Mutating a minibinder against a Lactococcus DUF1934 protein

The target is a DUF1934 domain-containing protein from Lactococcus, possibly just one domain of it: MEIIIRNRIVIDGQEEFIRETFEGDVKKLGNKIALYYKNAEEEKVLIKFDDKELSMTRYAEKPVVMRFHKGLPTHTLYEGLGRLEILTDGFHMNEELKHVKLKYRLAQNDIPIGEYRMRIDWKMS

The starting design is a 70-residue minibinder: NERMRRVVIAVLVALELFAPPDLSVERKIDPKTGRPYLVLSFSFRSNDGDSDDDDGVTTQTLRFRVPIPQ

Predicted complex (target, then binder):
């Protein structure tokens, strides 16, 4: 199974792109889809989602979790920097076409930090 | 520099989902204005699928410019 992750990052009017492709597994867990792979650093990554929320966990020595919710703000704690707010402005999951797309913004103390578009595809490799 | 702080936070959070980056900072002069600025380079290991290496692992670098306050 091939997992393709794209992230378009816009900060201060400057745009950058991340694209990664991994060999991994896809499982149905109740009403959620779970994608599992190892990243370039040999760390386990778990992505779980349904039609309204997505979580991504990177299993470093200290696990890093980031959550996105279609209708509610979420938060992440970044060590040494405090609480960051994640506002998910777009969330589209299509199980038949095998992709999930997110559009989100990051803010701290109501100050905008960045805008992001992430797309995850999974397919037979 | 508050703008630099925001750029670093935004990129580190984005890359926290993928891999921890190496940050480098280079001071440059804008040839059009003569003003100094910083280039922040975030380098990380990745599998982008277009690697010429047999491992499939490459180094990606994201670059952002930040003006230096007067």

All structures here are predicted, and every binding outcome is computed from them rather than measured.

Candidate 1 is V7F+V11A, in the binder's first helix. V7 rests against target I11, while V11 only grazes that residue. With these mutations introduced, the predicted affinity for the target holds about steady. F7 keeps the I11 contact and also reaches target D12 and Q14, but binder R3 stops packing against D12 and binder F64 loses Q14. The larger ring may simply take over surface that its neighbours already covered. The starting design remains the best design so far.

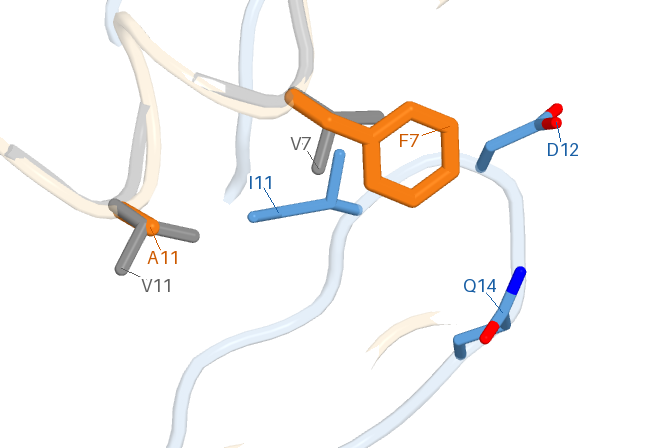
V7F+V11A near target I11, D12 and Q14, with old side chains gray, new ones orange and target residues blue, as in all the close-ups. In every panel, a dashed line is a polar contact in that particular model; some don't hold up in repeat predictions, and the text doesn't count them.

Candidate 2 is V57I, which adds a carbon to a binder loop residue that only brushes target A40. Against the best design so far, this variant roughly ties on predicted affinity. I57 makes no lasting contact with the target, so the extra hydrophobic bulk probably has nothing to bury itself against. The mutation is not kept.

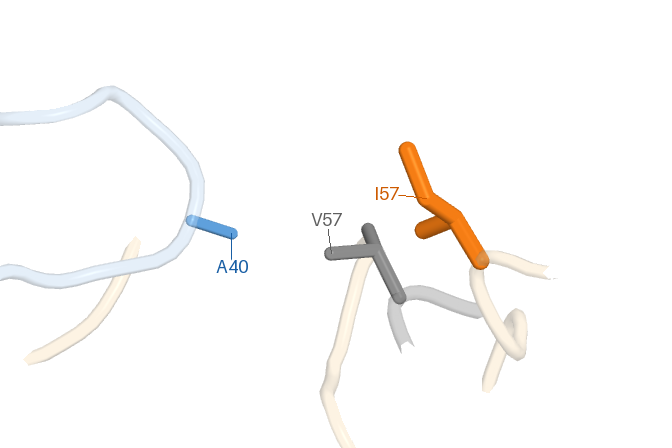
V57I with target A40.

Candidate 3 is L17D+N47Q, in two binder loops. L17 sits against target M56 and M66. N47 touches target F22 and uses its backbone to hydrogen-bond with target E20 and T21. Relative to the best design so far, the pair greatly weakens the predicted association, and the binder can no longer be placed reliably. Pressing a charged aspartate against methionines would strip away its water and offer no compensating partner. That is a plausible cause, though N47Q may contribute too. Both mutations are dropped.

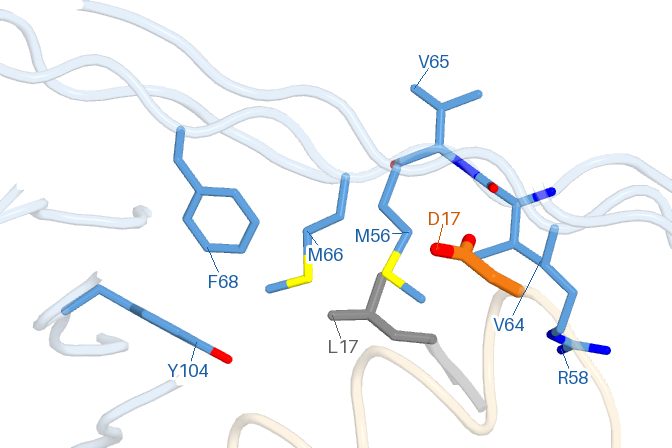
L17D, laid onto the earlier design's pose, among target M56, R58, M66 and nearby residues.

Candidate 4 is F64E, on the binder's third strand, where the phenyl ring lies against target I11, Q14 and E16. After this mutation, the binder is predicted to hold the target far more loosely than the best design so far does, and its position becomes uncertain. Glutamate probably fails to replace the ring's nonpolar cover over I11, and its charge may also repel target E16. F64 stays.

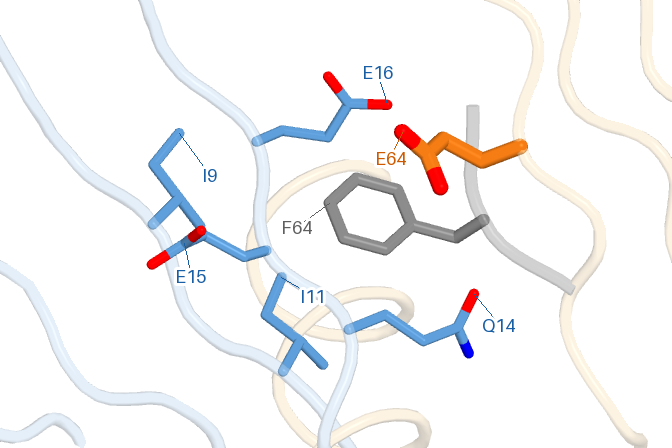
F64E, laid onto the earlier design's pose, near target I9, I11, Q14 and E16.

Candidate 5 is F44Y, which adds a hydroxyl to a ring on the binder's second strand that contacts target I18. Predicted affinity is neither clearly raised nor lowered relative to the best design so far. Y44 hydrogen-bonds to target E20, as does binder S46, but the ring's packing against I18 is gone, along with hydrogen bonds from binder N47 and Q60 to the target backbone. Gains and losses appear to cancel, and the mutation is left behind.

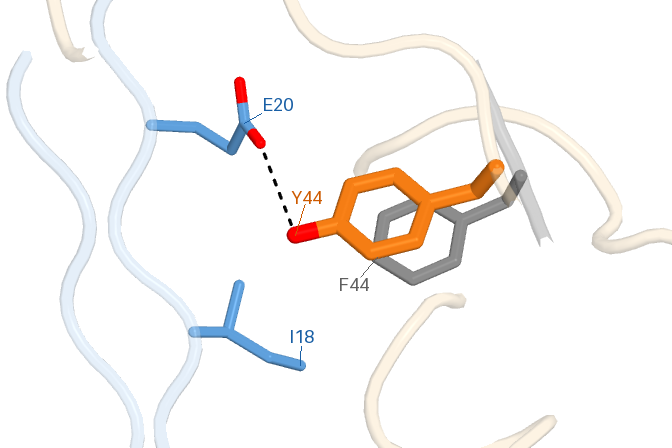
F44Y with target I18 and E20.

Candidate 6 is R63F, on the binder's third strand. R63 hydrogen-bonds to target E16 through its own backbone. In the prediction, the swap seems neutral for binding. F63 makes the same bond, which is reasonable because phenylalanine offers the same main-chain groups as arginine. The side chain appears to contribute little, and the starting design stands.

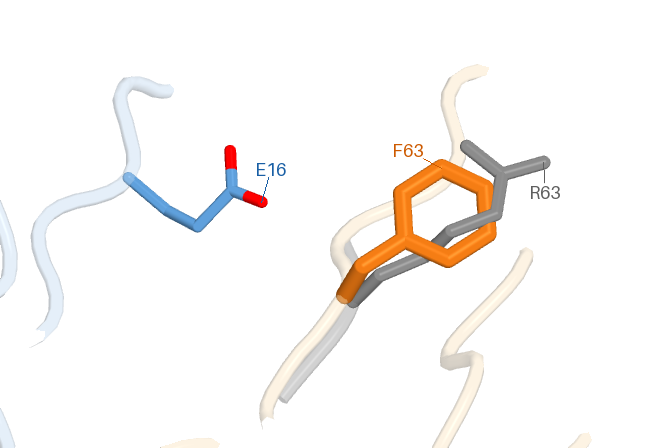
R63F beside target E16.

Candidate 7 is R63N, placing a small, uncharged polar residue at that same backbone contact with target E16. With it introduced, computed affinity stays about level. The backbone bond survives again, and a salt bridge appears elsewhere, between binder D48 and target R19, without evident benefit. Charged, aromatic and polar residues all serve at position 63, suggesting that the main chain is what matters. The mutation is not adopted.

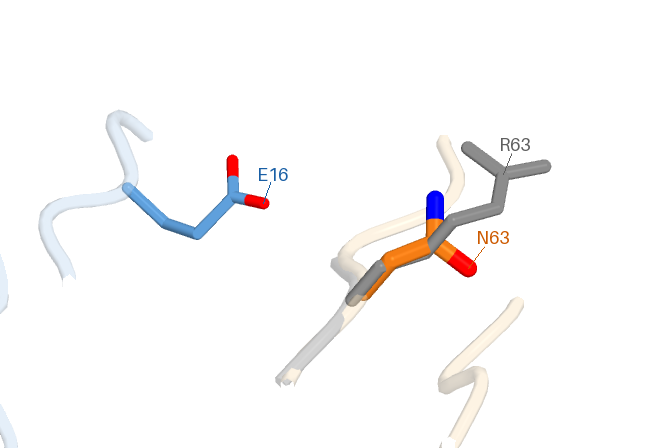
R63N beside target E16.

Candidate 8 is A19G+L62P. Binder A19, in a loop, has only glancing contact with target E41, while L62, on the third strand, leans on target E16 and I18. Against the best design so far, this variant loses heavily on predicted affinity, and no dependable bound arrangement emerges. Proline lacks a backbone NH and fits poorly in most strands, so it may distort this one while also removing the leucine's packing. Glycine could loosen its loop as well, and the two effects cannot be separated. Neither mutation is kept.

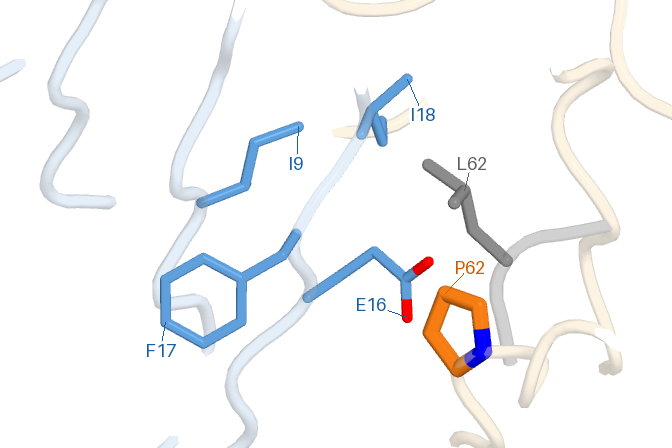
L62P near target I9, E16, F17 and I18.

Candidate 9 is Q60L, also on the third strand, where the glutamine hydrogen-bonds to the backbone of target R19. Relative to the best design so far, it weakens the predicted association. L60 finds no stable contact, and farther along the strand L62 and R63 both lose their hold on target E16. New hydrogen bonds elsewhere do not make up the difference. An exposed stretch of target backbone likely favors a polar partner, which leucine's side chain cannot be. Q60 is retained.

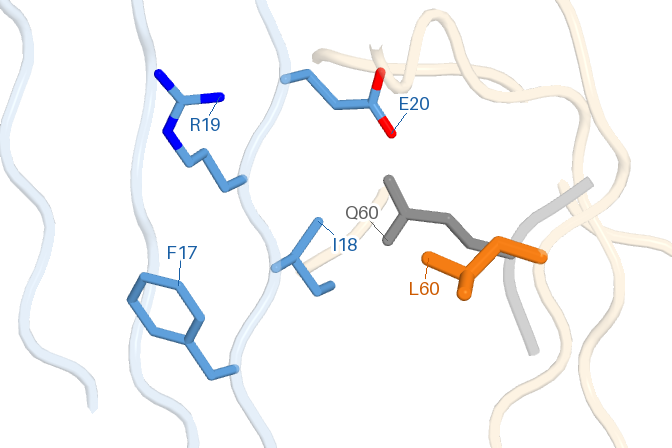
Q60L alongside target F17, I18, R19 and E20.

Candidate 10 is V11Y, at the binder helix position that just skims target I11. After this mutation, the binder is expected to hold on much more loosely than the best design so far, and the model cannot settle on a placement. Alanine was tolerated here in candidate 1, alongside V7F, so the likely problem is lack of room for a large ring. A lightly contacting residue need not have free space around it. The mutation is discarded.

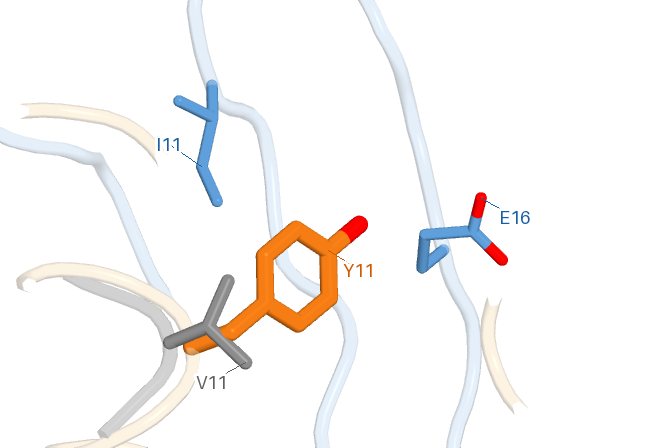
V11Y near target I11 and E16.

Candidate 11 is F64Q, exchanging the binder ring that covers target I11, Q14 and E16 for a neutral amide. Predicted affinity is sharply lowered relative to the best design so far, with no trustworthy model of the complex. Since glutamine fares badly without any charge, repulsion alone is unlikely to explain F64E. Both results point to loss of the large nonpolar ring, which may support the binder's fold as well as its interface. F64 again stays.

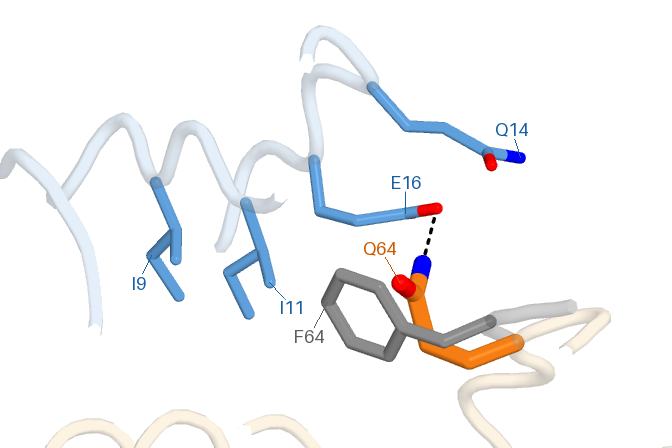
F64Q near target I9, I11, Q14 and E16.

Candidate 12 is R5Y, early in the binder's first helix, where arginine hydrogen-bonds to target Q108. The mutation seems to leave predicted binding about where it was. Y5 gives up that bond and settles against target L81, while binder V13 gains target L84 and loses M66. This looks like an even trade of polar for hydrophobic contact, and the starting design is still the best so far.

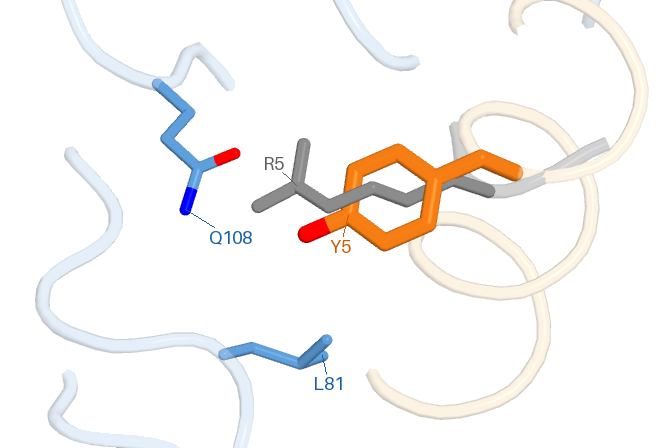
R5Y with target L81 and Q108.

Candidate 13 is A10M+F64L. Binder A10, in the first helix, nestles against target I11 and I113, with its backbone hydrogen-bonded to target Y116; F64 contacts target I11, Q14 and E16. With both mutations introduced, predicted affinity falls steeply and the binding geometry is unresolved. Methionine may overfill the alanine's space, and leucine may be too small to stand in for the ring. Either could suffice, so this does not show whether leucine alone would work at position 64. Both are rejected.

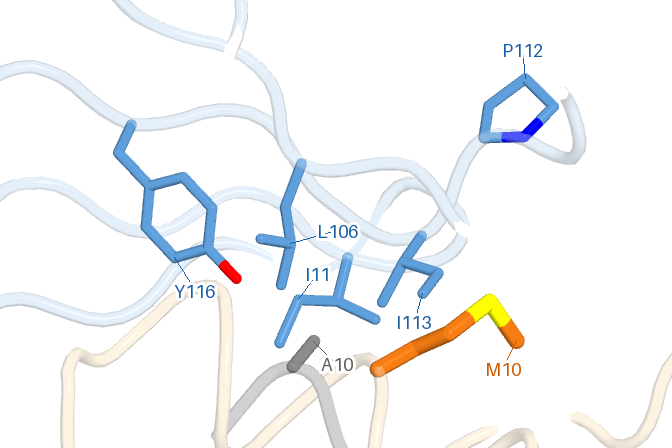
A10M, laid onto the earlier design's pose, among target I11, L106, I113 and Y116.

Candidate 14 is R65S, on the binder's third strand, where the arginine's backbone hydrogen-bonds to target Q14. Against the best design so far, the variant loses on predicted affinity. S65 hardly reaches Q14, binder R63 switches its backbone bond from target E16 to Q14, and binder Q60 loses its bond to target R19. The strand seems to shift along the target, although the contacts do not reveal why serine would cause this. R65 is kept.

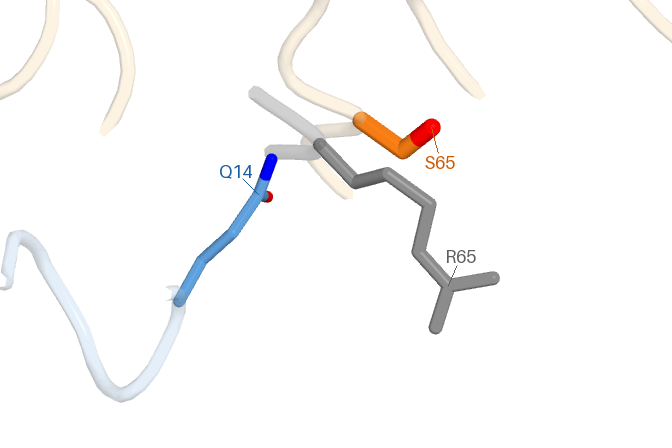
R65S beside target Q14.

Candidate 15 is L12K+D48Q. Binder L12, in the first helix, touches target Y78, and the backbone of loop residue D48 hydrogen-bonds to target R19. Relative to the best design so far, the pair strengthens the predicted association. K12 and Q48 preserve those contacts, with lysine's hydrocarbon stem presumably substituting for leucine. Elsewhere, binder F18 gains target M56 and Q60 moves its bond to the backbone of target F17, while binder I9 and V13 lose some packing. Both mutations make the binder's charge more positive, which may suit acidic target residues such as E20, but neither can be credited alone. This becomes the best design so far.

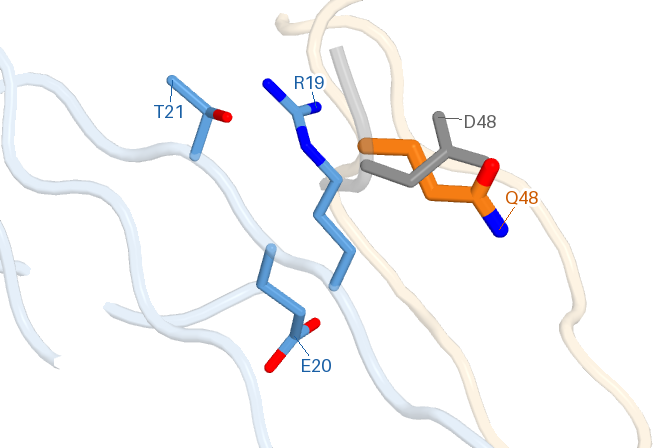
D48Q near target R19, E20 and T21.

Candidate 16 adds A10F+A14M to that design. These binder alanines lie one helical turn apart: A10 meets target I11, I113 and Y116, and A14 meets target I9 and Y116. After the mutations, the binder is predicted to hold on far more loosely than the best design so far, and cannot be positioned with confidence. Small side chains probably let this face of the helix approach the target closely, whereas bulky ones would prop it away. That fits candidate 13, though neither candidate isolates an alanine. Both mutations are dropped.

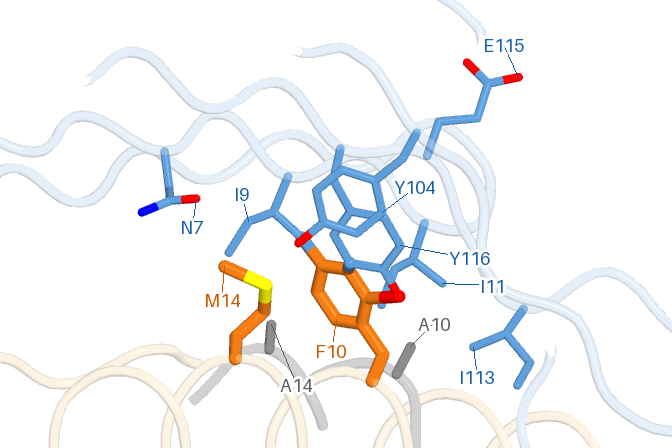
A10F+A14M among target N7, I9, I11, I113 and Y116.

Candidate 17 adds L17P to the L12K+D48Q design, in the loop just after the binder's first helix, where leucine contacts target M56 and M66. Predicted affinity is greatly raised relative to the best design so far. P17 keeps M56, exchanges M66 for target I5, and hydrogen-bonds through its backbone to target Y37. Along the helix, binder R6 gains target I113, while I9 and V13 recover target L84 and M66. The Y37 bond also appeared in candidates 9 and 14, so it is unlikely to be the whole explanation. Proline, unlike the aspartate of candidate 3, stays nonpolar, and its rigid ring may fix the turn in a shape that seats the helix better. The mutation is kept.

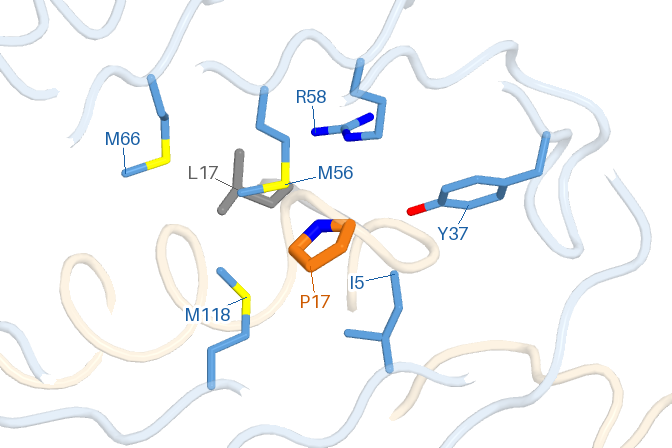
L17P among target I5, Y37, M56, R58, M66 and M118.

The best design overall carries L12K+L17P+D48Q. It is predicted to bind far better than the starting design, with a confidently modelled interface. Its sequence is: NERMRRVVIAVKVALEPFAPPDLSVERKIDPKTGRPYLVLSFSFRSNQGDSDDDDGVTTQTLRFRVPIPQ

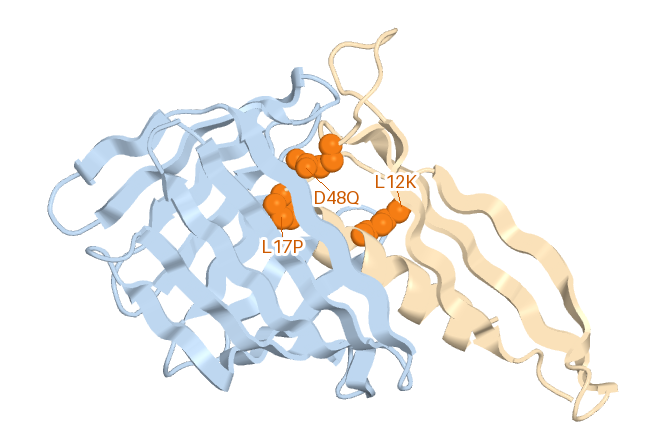
The whole final complex, with the target pale blue, the binder pale orange and the side chains that differ from the start as orange spheres.

The predictions favor a binder that fits a helix closely against this target's hydrophobic surface. Binder I9 and V13 cover target L81, L84, I113, M66 and L106, while small residues at binder positions 10 and 14 lie against target I9, I11, I113 and Y116. At the end of the helix, proline at 17 is the most favorable single mutation, meeting target I5 and M56. Binder E16, which forms a salt bridge with target R58, and F18, which contacts target I5, I18 and F22, also feature in the modelled interface but were never mutated.

Along the binder's third strand, the predictions favor a polar glutamine at 60, leucine at 62, phenylalanine at 64 and arginine at 65, facing the target stretch from I11 to R19. Lysine at binder position 12 and glutamine at 48 are favored as a pair. Binder positions 5, 44, 57 and 63 accept the substitutions tried, with no predicted gain. The changes to avoid are polar replacements for F64, leucine at 60, serine at 65 and a large ring at 11. On the less certain evidence of paired mutations, the predictions also disfavor bulk at 10 and 14, a negative charge at 17 and proline within the third strand.